How can an antibody grip a surface where exposed hydrophobic side chains lie among charged residues and open stretches of backbone? It has to cover the oily parts while finding partners for the polar groups it takes out of water. The target here is an HTH gntR-type domain-containing protein.

Target sequence: MTVIQQTEERLRRMILDMEIGPGERLTERWLEGQTGASRSSIRTALFRLEAEGLVSRAERGWTVPPINLEEIEQLFI

Starting antibody Fv: VH: EVQLVQSGAEVKKPGESLKISCKGSGYNVKYYLIGWVRQMPGKGLEWMGIIDLERGLTRYSPSFQGQVTISADKSITTAYLQWSSLKASDTAMYYCARYNIYNFNELHYWGQGTLVTVSS VL: DIVMTQTPLSSPVTLGQPASISCRSSQSLLSSKGNTQLSWLQQRPGQPPRLLIYKASNRASGVPDRFSGSGAGTDFTLKISRVEAEDVGVYYCMQGLEIPYTFGGGTKVEIK

The prefixes H: and L: mark the antibody's heavy and light chains, each numbered sequentially; unprefixed residues belong to the target. Every structure and every effect on binding comes from a computer model's assessment of the interface, not from measurement.

What happens when the starting design takes H:tyrosine 32 to phenylalanine and H:leucine 53 to isoleucine? Neither original residue touches the target consistently.

Prediction: The variant is expected to be a stronger binder and becomes the current lead. Neither new residue makes a steady contact either, so contacts do not explain the gain.

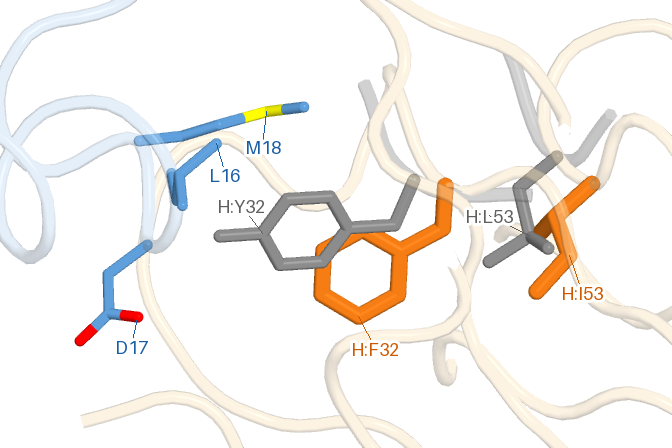
H:tyrosine 32 to phenylalanine and H:leucine 53 to isoleucine, with old side chains gray, new ones orange, and target Leu16, Asp17 and Met18 blue. In every panel, a dashed line is a polar contact in that particular model; some don't hold up in repeat predictions, and the text doesn't count them.

In CDR-H3, H:Tyr102 rests against Ile15, Leu54 and Val64, and H:His108 against Leu16. What follows from H:tyrosine 102 to arginine with H:histidine 108 to glutamine?

Prediction: The modelled interaction gets stronger, and both substitutions are kept. H:Arg102 hydrogen-bonds to the Pro65 backbone and lies against Ile67, while H:Gln108 hydrogen-bonds to Arg13. H:Phe32 now reaches Asp17 and Met18. The new hydrogen bonds may account for the gain, though neither substitution can be credited alone.

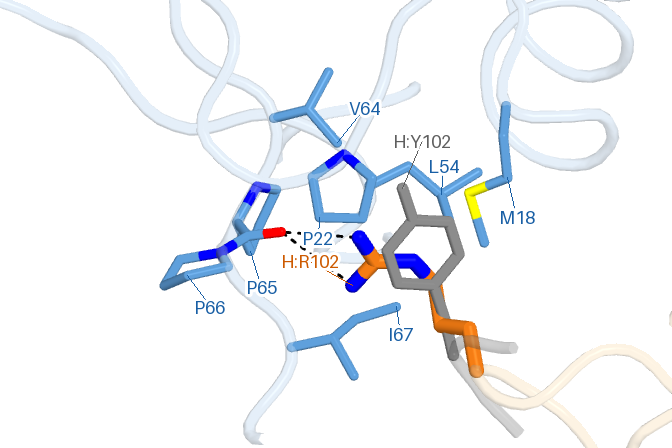
H:tyrosine 102 to arginine, with Leu54, Val64, Pro65 and Ile67.

H:Tyr31 in CDR-H1 touches Met18, Pro22 and Leu69, and H:Tyr109 in CDR-H3 hydrogen-bonds to Asp17. How do H:tyrosine 31 to tryptophan and H:tyrosine 109 to leucine fare together?

Prediction: Computed affinity falls sharply, so the current lead stands. H:Trp31 meets Met18, Pro22 and Ile67, but H:Leu109 has no lasting contact. Salt bridges from H:Arg98 to Asp17 and H:Glu106 to Arg13 also vanish, suggesting that a polar network has come apart.

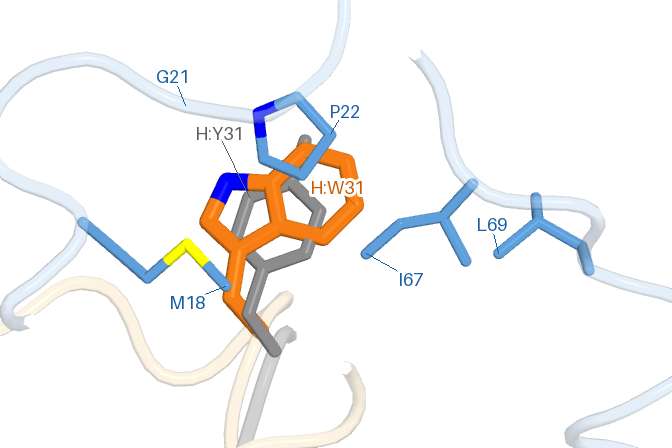
H:tyrosine 31 to tryptophan, with Met18, Pro22, Ile67 and Leu69.

What does H:isoleucine 101 to tyrosine do, at a CDR-H3 position that contacts Ile67 and Ile72?

Prediction: It is predicted to strengthen binding and joins the current lead. The tyrosine keeps both contacts and adds Leu69, probably because its ring spans more of this hydrophobic patch. Elsewhere, H:Tyr31 gains Ile67 and L:Asn58 hydrogen-bonds to Glu52.

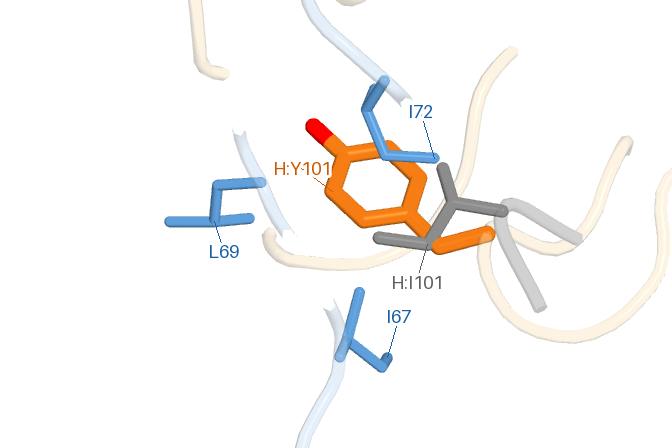
H:isoleucine 101 to tyrosine, with Ile67, Leu69 and Ile72.

H:Leu57 in CDR-H2 sits against Phe76. Does H:leucine 57 to isoleucine matter?

Prediction: This variant is expected to be a much weaker binder and is set aside. Isoleucine still touches Phe76, but H:Asp52 no longer does, and H:Arg59 moves its backbone hydrogen bond from Leu75 to Phe76. Branching closer to the main chain may upset the fit around the ring.

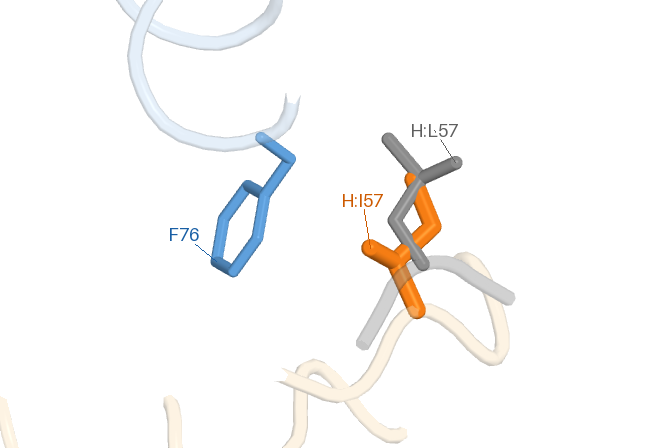
H:leucine 57 to isoleucine, with Phe76.

H:Phe104 in CDR-H3 covers Ile72 and Leu75, while L:Ser61 in CDR-L2 only grazes Glu9 and Arg13. What comes of H:phenylalanine 104 to tyrosine plus L:serine 61 to proline?

Prediction: The modelled interaction gets far weaker, and neither is kept. H:Tyr104 holds the same contacts and L:Pro61 meets Arg13, but H:Glu106 leaves Leu16 and L:Asn58 loses its bond to Glu52. A hydroxyl beside hydrophobic residues, a loop constrained by proline, or both could be responsible.

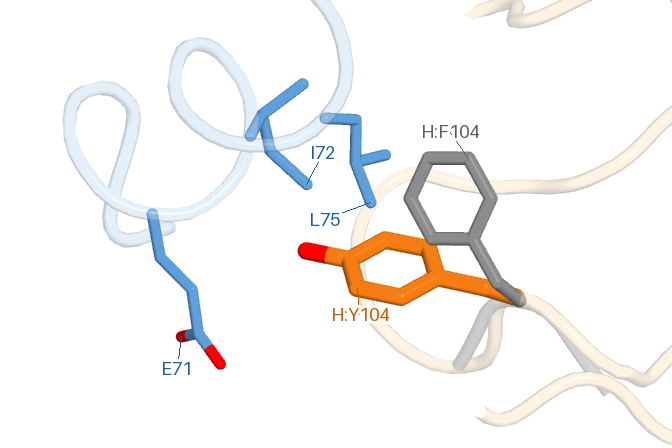
H:phenylalanine 104 to tyrosine, with Glu71, Ile72 and Leu75.

H:Arg102 engages the Pro65 backbone and Ile67. What is the effect of H:arginine 102 to glycine?

Prediction: Expected affinity falls steeply, and arginine stays. The model cannot place this variant on the target reliably, so its contacts are unknown. Removing the side chain plausibly both costs an anchor and loosens the loop.

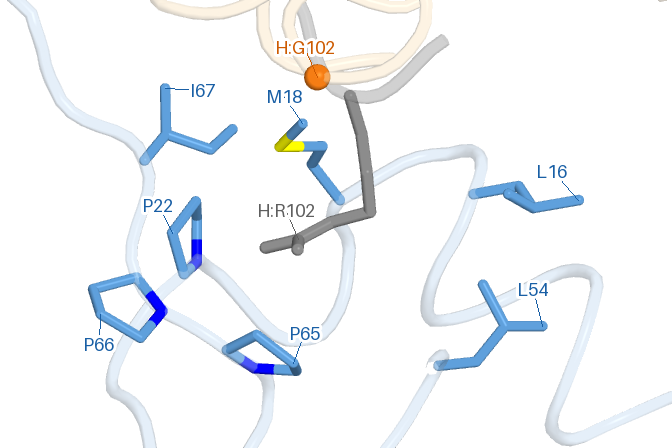
H:arginine 102 to glycine, with Pro65, Pro66 and Ile67.

H:Arg55 in CDR-H2 brushes Leu69; H:Glu106 in CDR-H3 pairs with Arg13 and touches Leu16. How does the design respond to H:arginine 55 to tyrosine and H:glutamate 106 to tryptophan?

Prediction: The pair is predicted to weaken binding greatly and is dropped. No trustworthy bound arrangement emerges. Tryptophan cannot replace the salt bridge, which is one possible cause, but the two effects cannot be separated.

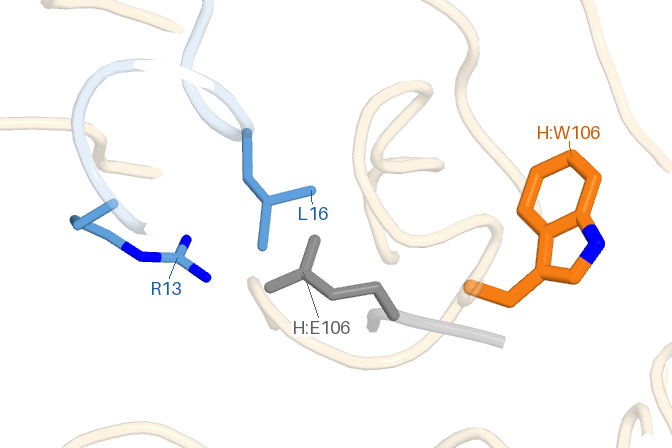
H:glutamate 106 to tryptophan, with Arg13 and Leu16, the variant overlaid on the earlier design's pose.

What about H:tyrosine 109 to aspartate, where the tyrosine both leans on Asp17 and hydrogen-bonds to it?

Prediction: A much weaker binder is expected, leaving the current lead unchanged. H:Asp109 forms a salt bridge with Arg13 but sits near the equally negative Asp17, and H:Asn100 loses its hydrogen bond to the Leu16 backbone. Repulsion and lost bonds seem to outweigh the new pairing.

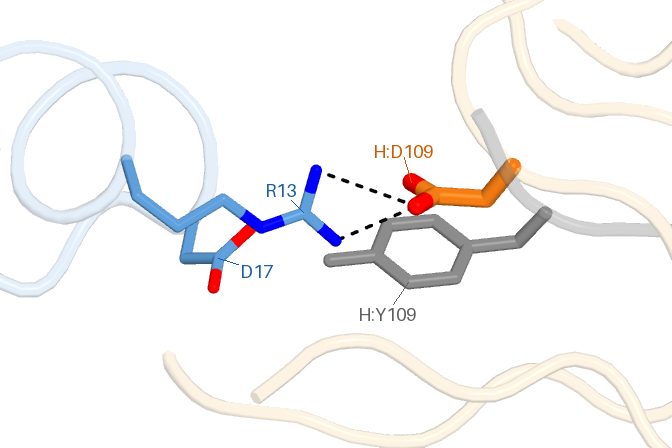
H:tyrosine 109 to aspartate, with Arg13 and Asp17.

L:Asn58 in CDR-L2 hydrogen-bonds to Glu52. What does L:asparagine 58 to valine do?

Prediction: Modelled affinity stays about level, and the substitution is not adopted. Valine merely skims Arg12 and Glu52. The hydrogen bond apparently adds little, perhaps because water serves Glu52 equally well.

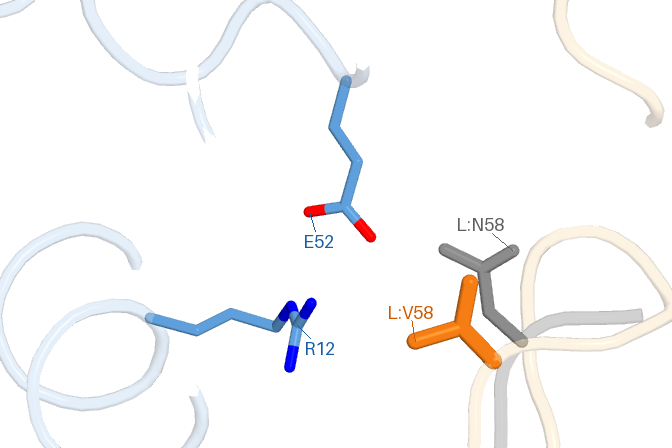
L:asparagine 58 to valine, with Arg12 and Glu52.

With H:Tyr109 bonded to Asp17 and L:Ser61 just reaching Glu9 and Arg13, what follows from H:tyrosine 109 to threonine and L:serine 61 to glycine?

Prediction: The modelled interaction gets much weaker, and both are discarded. H:Thr109 makes no stable contact, and L:Gly61 only grazes Glu9. The antibody shifts, taking H:Phe32 off Asp17 and Met18. Threonine may be too short to reach Asp17, although glycine could also contribute.

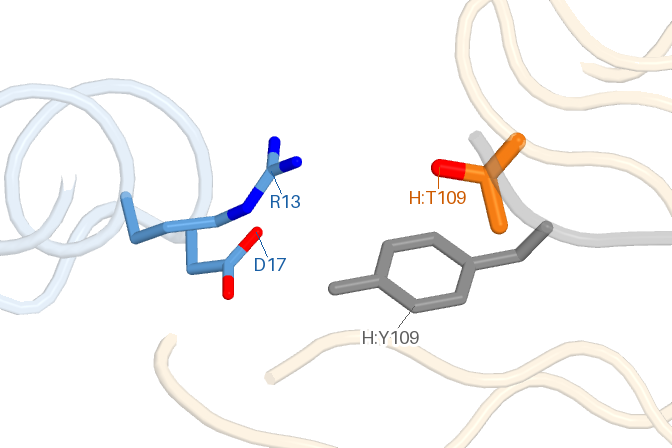
H:tyrosine 109 to threonine, with Arg13 and Asp17.

Framework residue L:Tyr54 lightly touches Arg12, Leu16 and Glu52, while H:Phe104 lies on Ile72 and Leu75. What if H:phenylalanine 104 to tyrosine accompanies L:tyrosine 54 to valine?

Prediction: Computed affinity falls, and the current lead remains. H:Tyr104 retains both neighbours, L:Val54 has no steady contact, and the L:Asn58 bond to Glu52 disappears. These contacts do not single out a cause.

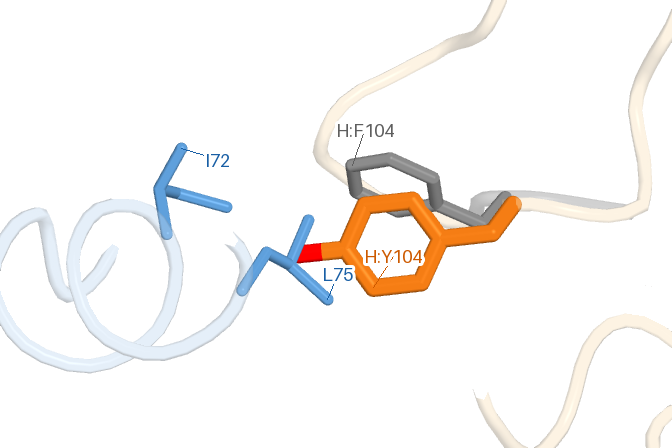
H:phenylalanine 104 to tyrosine, with Ile72 and Leu75.

H:Tyr101 spans Ile67, Leu69 and Ile72, and L:Lys33 in CDR-L1 forms a salt bridge with Glu71. How do H:tyrosine 101 to histidine and L:lysine 33 to leucine fare?

Prediction: Together they are predicted to weaken binding severely, so neither is retained. Histidine keeps Ile67 and Ile72 but misses Leu69, and leucine finds no regular partner. Reduced hydrophobic coverage and the lost charge pair could each matter.

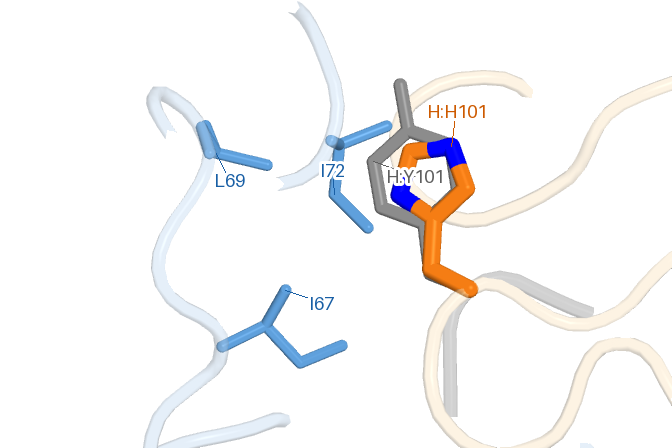
H:tyrosine 101 to histidine, with Ile67, Leu69 and Ile72.

In the current lead, H:Tyr31 nestles against Met18, Pro22 and Ile67. What results from H:tyrosine 31 to methionine?

Prediction: The variant is expected to be a far weaker binder, and tyrosine stays. Methionine makes no persistent contact, and H:Arg98 trades its Asp17 salt bridge for a hydrogen bond to the Leu16 backbone. A flexible chain may brace this region less well than a flat ring.

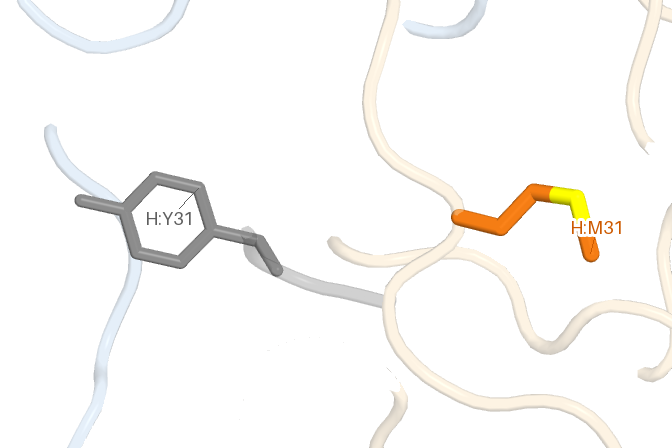
H:tyrosine 31 to methionine, with the old binder overlaid on the new pose and no target residue near enough to draw.

H:Asp52 in CDR-H2 borders Phe76. What does H:aspartate 52 to tryptophan bring?

Prediction: Modelled affinity falls a long way, and the variant is passed over. Tryptophan reaches Leu69, Ile72, Glu73 and Phe76, yet H:Phe32 and H:Arg98 lose their interactions with Asp17, and H:Asn100 its bond to Leu16. The added bulk may push the antibody out of register elsewhere.

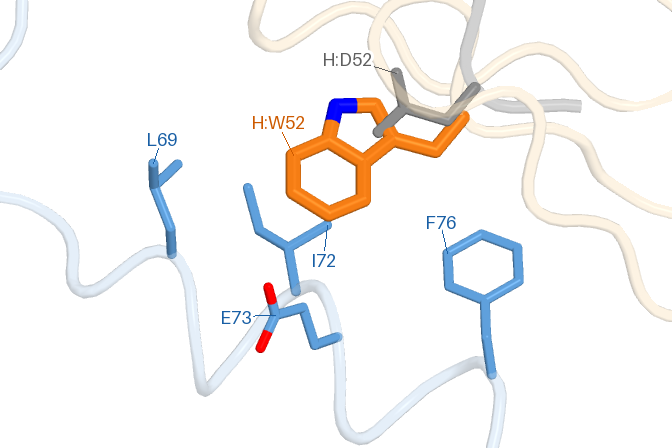
H:aspartate 52 to tryptophan, with Leu69, Ile72, Glu73 and Phe76.

What does H:phenylalanine 104 to tyrosine do alone, where the ring meets Ile72 and Leu75?

Prediction: It is predicted to weaken binding, so phenylalanine is kept. Tyrosine preserves both contacts and hydrogen-bonds to Glu71, but H:Phe32 leaves Asp17 and Met18, and the H:Glu106 salt bridge breaks. Accommodating the hydroxyl may disturb the wider fit. This substitution could explain the loss seen alongside L:Val54, whereas the larger loss alongside L:Pro61 suggests an added cost from proline.

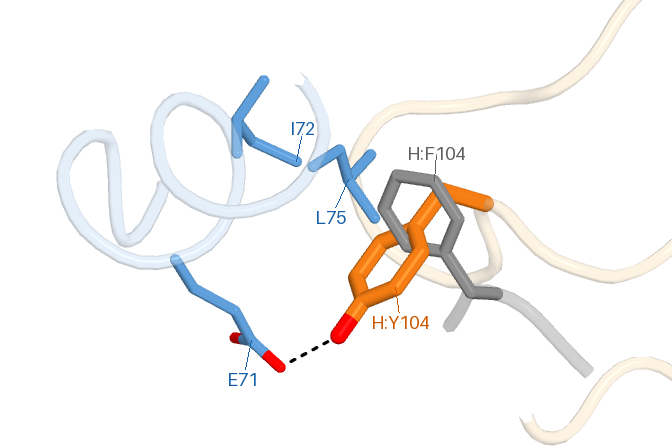
H:phenylalanine 104 to tyrosine, with Glu71, Ile72 and Leu75.

The best design carries H:Phe32, H:Ile53, H:Tyr101, H:Arg102 and H:Gln108. It is expected to be a much stronger binder than the start, and its interface is modelled with confidence.

Final sequence: VH: EVQLVQSGAEVKKPGESLKISCKGSGYNVKYFLIGWVRQMPGKGLEWMGIIDIERGLTRYSPSFQGQVTISADKSITTAYLQWSSLKASDTAMYYCARYNYRNFNELQYWGQGTLVTVSS VL: DIVMTQTPLSSPVTLGQPASISCRSSQSLLSSKGNTQLSWLQQRPGQPPRLLIYKASNRASGVPDRFSGSGAGTDFTLKISRVEAEDVGVYYCMQGLEIPYTFGGGTKVEIK

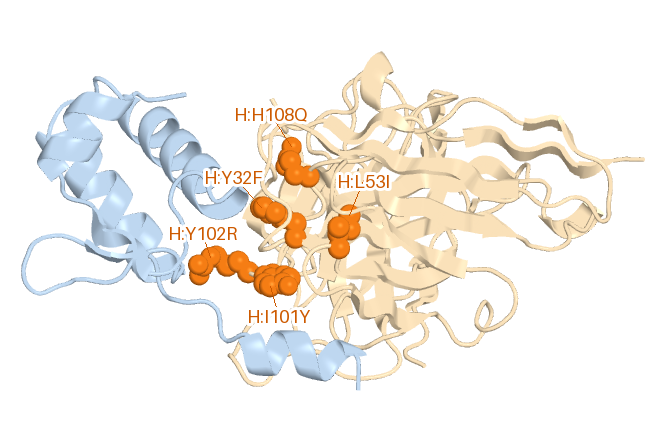
The final complex, with the target pale blue, the antibody pale orange and side chains that differ from the start as orange spheres.

For this target, the predictions favor closely fitted side chains over the hydrophobic surface: H:Tyr31 on Met18 and Pro22, H:Tyr101 across Ile67, Leu69 and Ile72, H:Phe104 on Ile72 and Leu75, and H:Leu57 against Phe76. They also favor polar partners nearby, especially H:Arg102 reaching the Pro65 backbone and H:Tyr109 bonding to Asp17. The best design keeps salt bridges from H:Arg98 to Asp17, H:Glu106 to Arg13 and L:Lys33 to Glu71, though no variant isolates their worth.

The predictions disfavor shortening H:102 or H:109, putting negative charge beside Asp17, replacing the ring at H:31 with methionine, and adding a hydroxyl at H:104, a beta branch at H:57 or tryptophan's bulk at H:52. Added contacts are favored when the rest of the interface can stay in place.